# Minibinder variants against a DUF4240 protein

The target was a DUF4240 domain-containing protein from Alteromonadales.

Target sequence: MDENTFWSLIEKVKITSKDDIALRPHVLKNHLLESDPAFIESFNQFLVNCVSKALSNKLKSAVFLIKGYRSDYDFIPYIDYLISEGKTIFEIALHQPDDLADIALANNESYVAIEYRSVVHEAYEELTERDIPDFTFSFPTEDLTSDFNKFELSKEFPKLIEKYGN

Starting binder sequence: SRIEELYRRLNPRDREEFDAFMRMLLLAAPRSKSKSFLRSLAREFVQLVRNFDAYIREAAQEVRDRVERL

Backbone model:
């Protein structure tokens, strides 16, 4: 599986689910069950690699503005949600996260992220009767405990601050 | 229990992180039919707190050890 195939499935799931974000995990699972175990393993690895790319203090600060203050552990499930919105939105999050203010994003849809990763494991287990094999989840060396101060937030995220009121 | 003892020693920031993790497990457990997913969540948390204070690192390991036995 290549990157284009990964994002094509993500977009197909988003389109099929229409306005019902809670449906996305079920639609994803159905597609994975129609594939094969090797495809599911590769999809899982692409999914966690996207999470790794998004782990930064900059995106964390943007997500905290969108959700209100949350812990670092709440940040990771929101990255999975951003992935589910498709490549275009995910790349905005990676490179210019203040522009997320222009997008109607969910701010309380952490369960979507939980179910996305869960259904990948479920699909593999249903096809093989085994646990998904070990995969690599790489946390960055960057210290994610650093916070932007109020001045830095205003400089970096003027659009998000105006929209979400911090 | 050992987790409760460690929890009482957490500083406020680390307690907030541990509480968020536990909320995630409580959210995931009834929705997921996959024990391997629950194990992966616990392993992620151990990695997340690897550079934090010793008490939360130990607490994360204790929770991971219990989840691994599911």
């Amino acid at each position: 599986m290549d990157e284009n195939t990964f994002w094509s499935l993500i977009e197909k799931v988003k389109i099929t689910s229409k306005d019902d974000i809670a449906l996305r995990p079920h639609v994803l699972k159905n597609h994975l069950l129609e594939s094969d175990p090797a495809f599911i393993e590769s999809f899982n690895q692409f999914l966690v690699n996207c999470v790794s790319k998004a782990l930064s203090n900059k995106l964390k600060s943007a997500v905290f503005l969108i959700k209100g203050y949350r812990s670092d552990y709440d940040f990771i499930p929101y990255i999975d949600y951003l992935i589910s919105e498709g490549k275009t939105i995910f790349e905005i999050a990676l490179h210019q996260p203040d522009d997320l203010a222009d997008i109607a994003l969910a701010n309380n849809e952490s369960y979507v992220a939980i179910e996305y990763r869960s259904v990948v494991h479920e699909a593999y287990e249903e096809l093989t009767e085994r646990d998904i094999p070990d995969f690599t989840f790489s946390f960055p060396t960057e210290d994610l405990t650093s916070d932007f101060n109020k001045f830095e937030l205003s400089k970096e995220f003027p659009k998000l601050i105006e929209k979400y009121g911090n | 229990s050992r987790i409760e003892e460690l929890y009482r020693r957490l500083n406020p920031r680390d307690r907030e992180e541990f509480d968020a993790f536990m909320r995630m497990l409580l959210l995931a457990a009834p929705r997921s039919k996959s024990k391997s997913f629950l194990r992966s969540l616990a392993r992620e948390f151990v990695q997340l707190v690897r550079n934090f204070d010793a008490y939360i690192r130990e607490a994360a390991q204790e929770v991971r050890d219990r989840v691994e036995r599911l």

All structures and binding outcomes here are predictions, with no laboratory measurements behind them.

## 1. Positions 33 and 41

Changing the binder's K to Q at position 33 and L to F at position 41 lowered predicted affinity sharply. K33 had hydrogen-bonded through its backbone to the target's E122, while L41 only grazed the target's Y73 and R117. The variant could not be placed reliably, and either mutation may have been responsible. The starting sequence remained the working design.

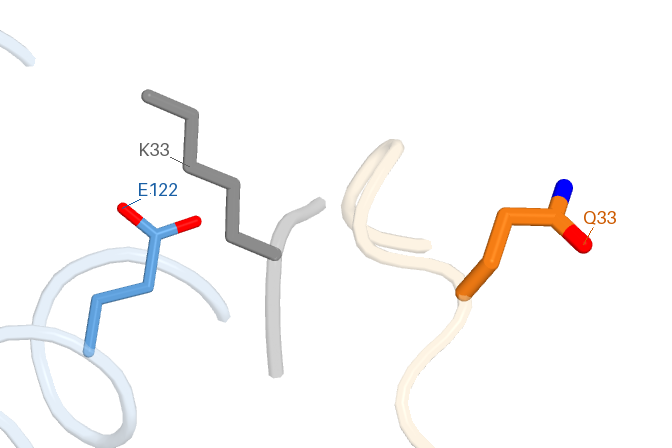
K to Q at position 33 near the target's E122, overlaid on the earlier pose, with the old side chain gray, the new one orange and target residues blue. In every panel, a dashed line is a polar contact in that particular model; a bond that most other predictions lack is treated as absent in the text.

## 2. Positions 17 and 37

With E to S at position 17 and F to L at position 37, the variant ranked far below the working design. Binder E17 had hydrogen-bonded to the target's S71 and the backbone of D72 and Y73. Binder F37 had rested against the target's I114, R117, S118 and H121. Smaller side chains may have weakened either patch, but no dependable pose emerged to show which.

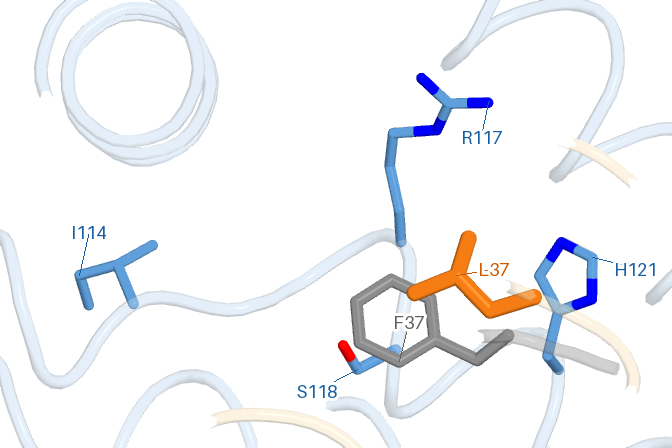
F to L at position 37, with target residues I114, R117, S118 and H121.

## 3. Positions 36 and 37

S to Q at position 36, together with F to M at position 37, made binding much less likely, by the model. Binder S36 had hydrogen-bonded to the target's H121 and E125. Glutamine may have been too long there, or flexible methionine a poor substitute for the neighbouring flat ring. The binding mode was uncertain.

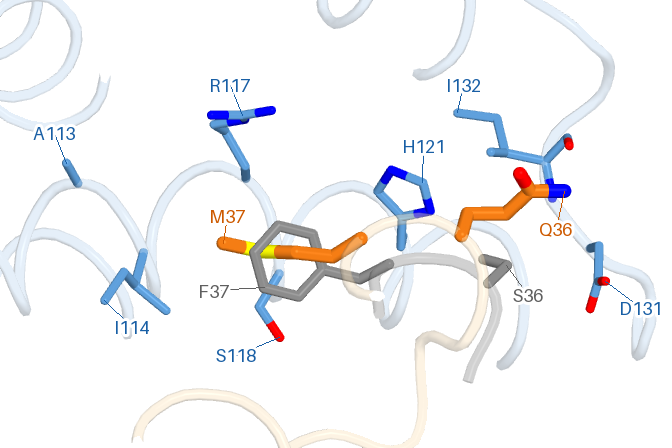
S to Q at position 36 and F to M at position 37, overlaid on the earlier pose near the target's I114, R117, S118, H121 and D131.

## 4. Position 17

Predicted affinity fell steeply with E to R at position 17. Binder E17 sat near the target's acidic D72, so reversing its charge might have seemed helpful, yet no convincing complex formed. Glutamate's ability to accept hydrogen bonds from the target backbone, which arginine's side chain lacks, probably outweighed the repulsion.

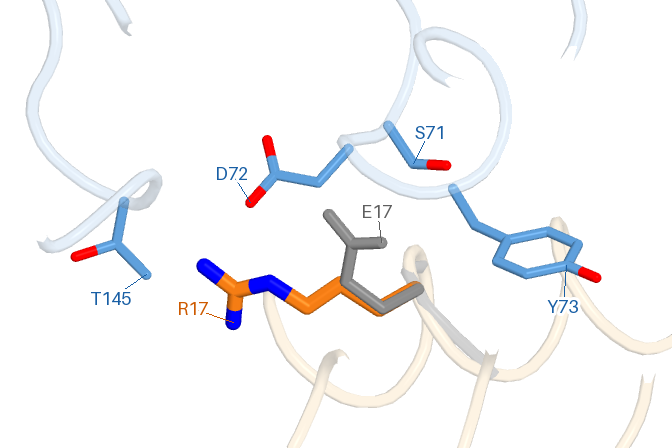
E to R at position 17, overlaid on the earlier pose near the target's S71, D72 and Y73.

## 5. Position 21

The variant carrying F to L at position 21 scored far below the working design. F21, on the binder's second helix, had leaned on the target's Y73. Leucine kept the hydrophobic character but gave no reliable pose, suggesting that the ring's shape mattered.

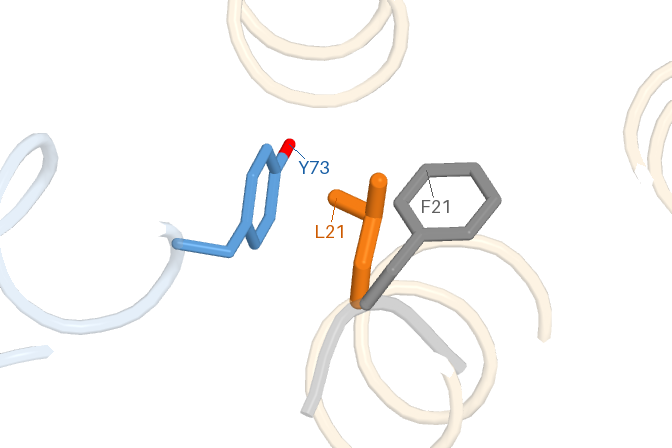
F to L at position 21, overlaid on the earlier pose beside the target's Y73.

## 6. Positions 16 and 45

E to L at position 16 and F to H at position 45 together ranked much lower. Binder E16 had only brushed the target's S71, whereas binder F45 lay against the target's Y73. A polar histidine in that aromatic patch seemed the likelier problem, but the mutations were not separated and the pose was unresolved.

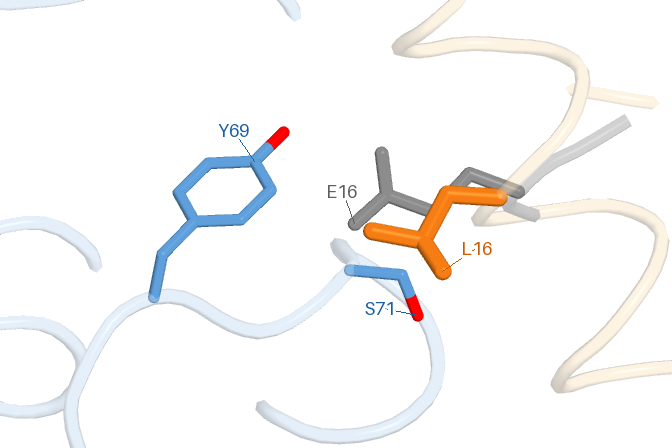
E to L at position 16, overlaid on the earlier pose near the target's Y69 and S71.

## 7. Position 24

With M to F at position 24, predicted affinity rose, and this variant became the working design. Binder F24 touched the same target residues as the methionine had: Y73, P77 and I114. With the partners unchanged, the gain probably came from a broader, more rigid side chain fitting this hydrophobic surface better.

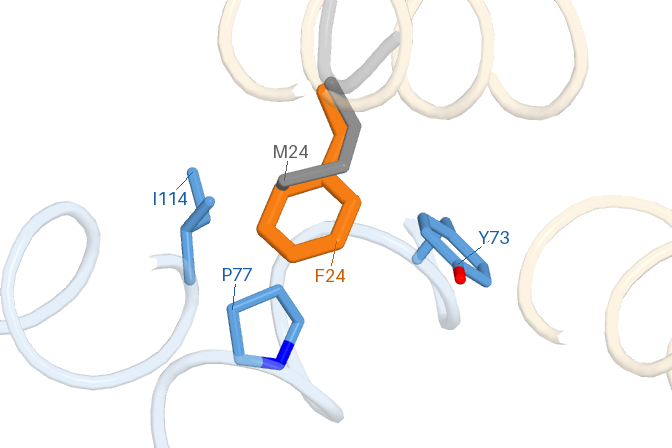
M to F at position 24, with target residues Y73, P77 and I114.

## 8. Positions 21 and 52

Combining F to R at position 21 with F to W at position 52 gave a variant far less likely to bind, by the model, than the new working design. Binder F52 had touched the target's T145 in the starting complex. No trustworthy pose was found. Placing a charge where binder F21 had met the target's Y73 was a plausible cause, though the tryptophan may have contributed.

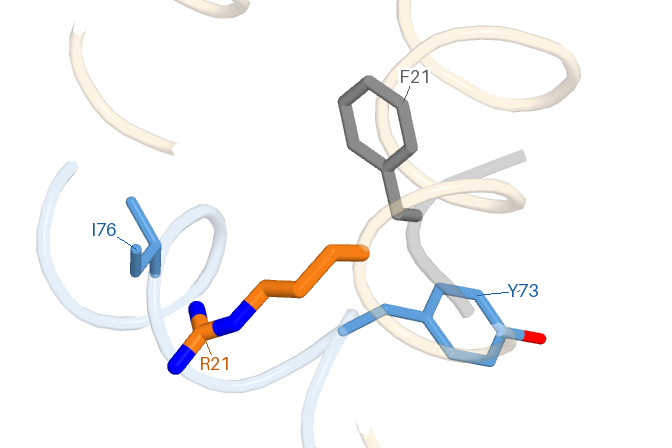
F to R at position 21, with target residues Y73 and I76.

## 9. Position 48

L to D at position 48 scored far below the working design. L48, on the binder's third helix, had nestled among the target's D72, Y73, I76 and F139. The variant had no settled placement. Aspartate presumably gave up that packing while bringing a negative charge close to D72.

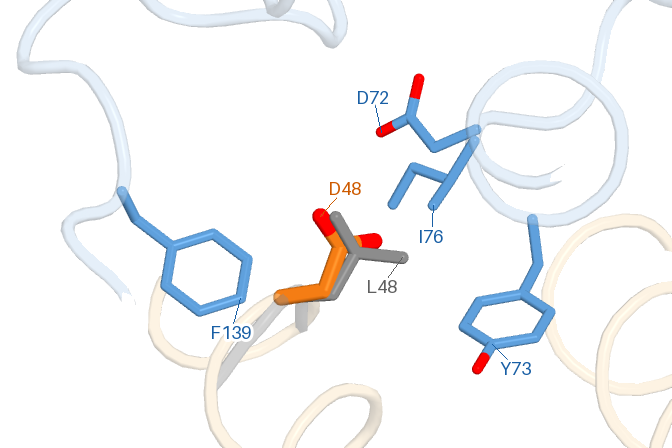
L to D at position 48, overlaid on the earlier pose among the target's D72, Y73, I76 and F139.

## 10. Position 44

A large fall in predicted affinity followed E to L at position 44. Binder E44 had formed a salt bridge with the target's R117 and touched F137. Leucine reached both F137 and F139 but could not keep the bridge. Elsewhere, binder R43 gained a salt bridge to the target's D134, while binder L27 and L48 lost contact with the target's I114 and D72, respectively. The new contacts apparently could not make up for leaving R117 without its partner.

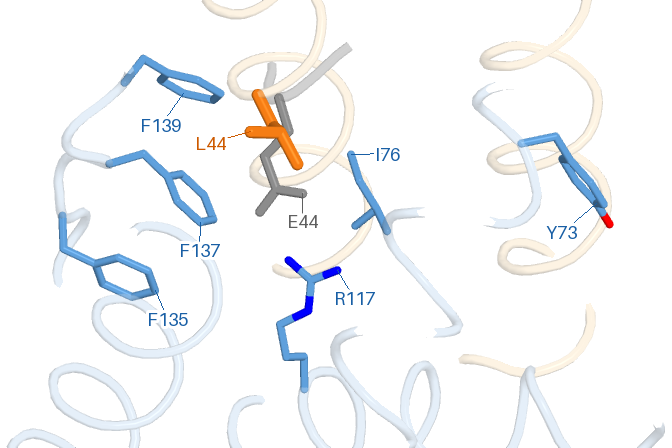
E to L at position 44, with target residues including R117, F137 and F139.

## 11. Position 21

F to Y at position 21 ranked far lower than the working design. The mutation added only a hydroxyl to the ring facing the target's Y73, yet the complex could no longer be modelled with confidence. Taken with the leucine and arginine variants, this suggested a snug, nonpolar site suited specifically to phenylalanine.

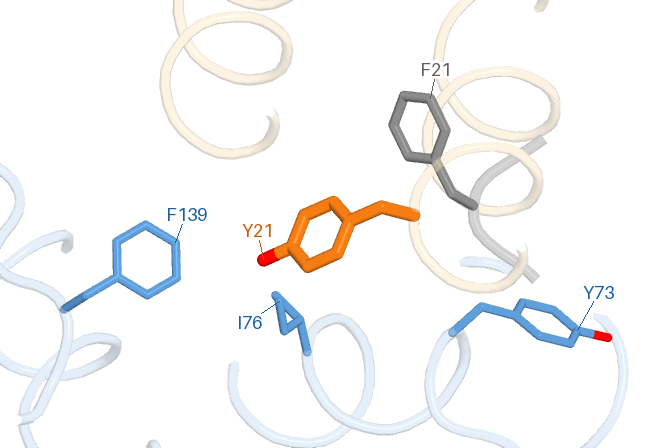
F to Y at position 21, with target residues Y73, I76 and F139.

## 12. Position 33

The variant with K to H at position 33 was less likely to bind, by the model. Binder K33 had lain against the target's E122 and hydrogen-bonded to it through the backbone, whereas histidine made only glancing contact. Binder R23 also lost its salt bridge to the target's D74, and binder E17 its packing against the target's S71. A long, positive side chain may suit this loop's acidic neighbour, which would also fit the earlier glutamine variant.

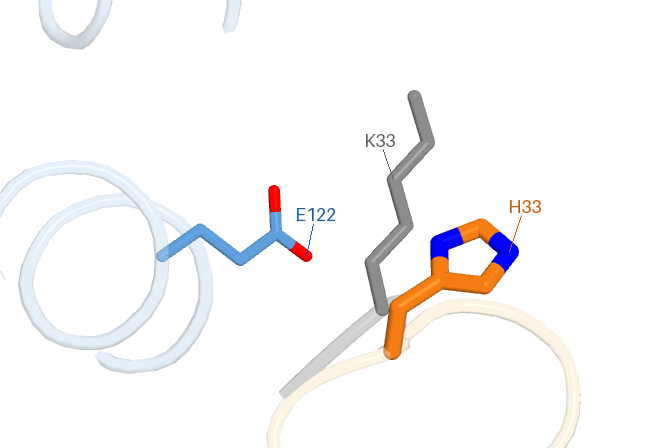
K to H at position 33, beside the target's E122.

## 13. Positions 37 and 44

Predicted affinity dropped heavily when F to Y at position 37 was paired with E to R at position 44. Binder F37 had sat against the target's R117, S118 and H121, and binder E44 had paired with that same R117. Arginine likely turned this attraction into repulsion, but without a credible pose the tyrosine's share was unknown.

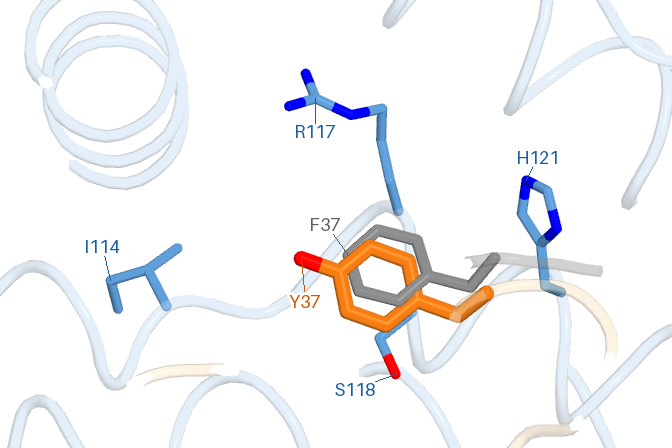
F to Y at position 37, with target residues I114, R117, S118 and H121.

## 14. Position 39

R to A at position 39 put the variant far below the working design in rank. Binder R39 had formed a salt bridge with the target's D131, which alanine cannot make. No clear binding mode remained, suggesting that this charge pair helped anchor the third helix.

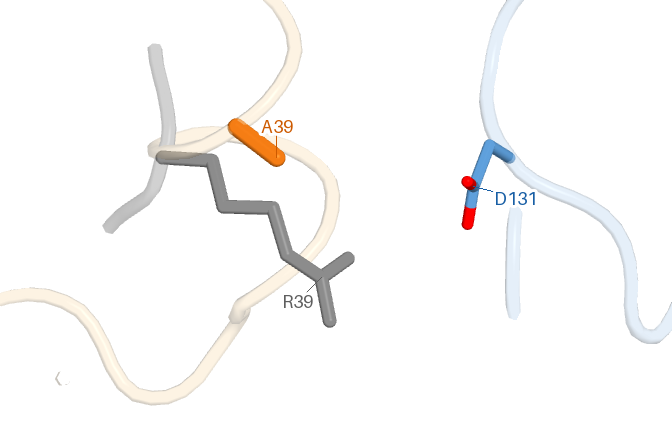
R to A at position 39, beside the target's D131.

## 15. Positions 30 and 48

The variant with P to E at position 30 and L to Y at position 48 scored above the working design and replaced it. Neither residue at position 30 made lasting contact with the target. Binder Y48 kept the packing against the target's D72, Y73 and F139, gave up I76, and added a hydrogen bond to D72. Binder S32 lost its hydrogen bond to the target's S118. Unlike aspartate, tyrosine offered both a large packing surface and a donor for D72, a plausible benefit, although the mutation at position 30 may also have helped.

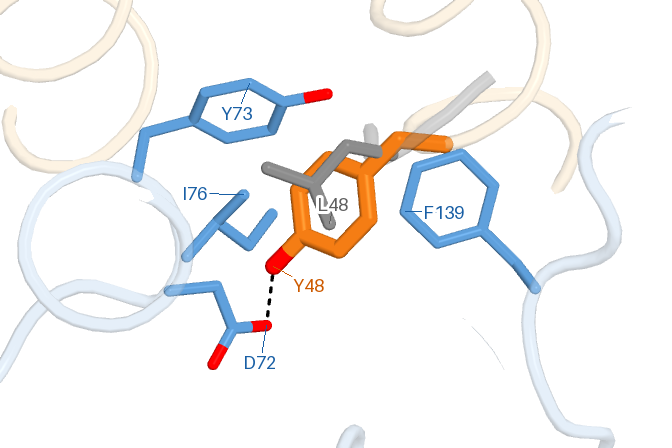
L to Y at position 48, with target residues D72, Y73, I76 and F139.

## 16. Position 52

F to R at position 52 ranked higher, and the mutation was kept. In the working design, binder F52 no longer had a stable partner on the target. Arginine reached from this loop to form a salt bridge with the target's D143. That pairing probably explained the gain, even though binder R31 lost its salt bridge to the target's E115.

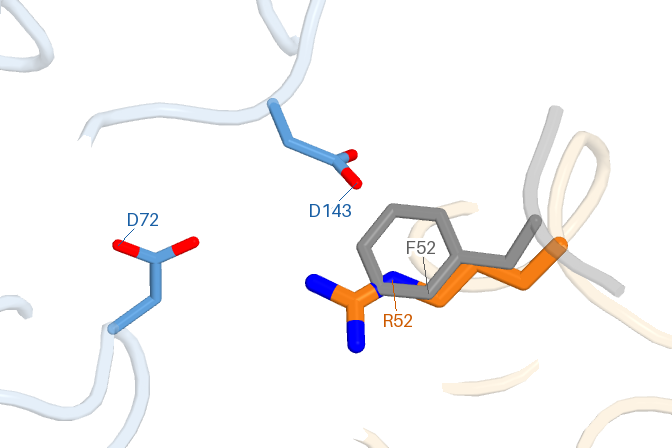
F to R at position 52, with target residues D72 and D143.

## The final design

The best design carried M to F at position 24, P to E at position 30, L to Y at position 48 and F to R at position 52. It ranked far above the start, with a confidently predicted interface.

Final binder sequence: SRIEELYRRLNPRDREEFDAFMRFLLLAAERSKSKSFLRSLAREFVQYVRNRDAYIREAAQEVRDRVERL

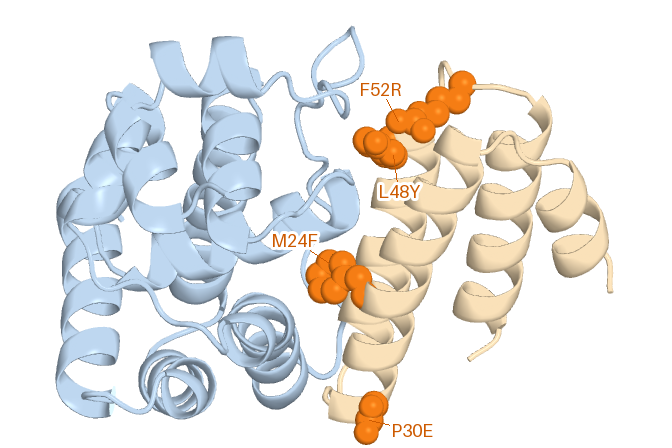
The whole final complex, with the target pale blue, the binder pale orange and side chains that differ from the start as orange spheres.

## What the predictions favor

The predictions favored aromatic side chains around the target's Y73, supplied by binder F21, F24, F45 and Y48. Position 21 did best with phenylalanine, position 24 preferred it to methionine, and tyrosine at position 48 could also hydrogen-bond to the target's D72. Binder F37 covered a separate patch at the target's R117, S118 and H121, though it was only ever mutated alongside another residue.

Around these rings, the model favored matched polar partners: binder E17 for the target backbone at D72 and Y73, binder E44 for R117, and binder K33, R39 and R52 for the target's acidic E122, D131 and D143, respectively. Changes to avoid, on these predictions, were an acid at position 48, even conservative substitutions at position 21, removing the salt bridges at positions 39 and 44, and reversing the charge at position 17 merely because another acid lay nearby.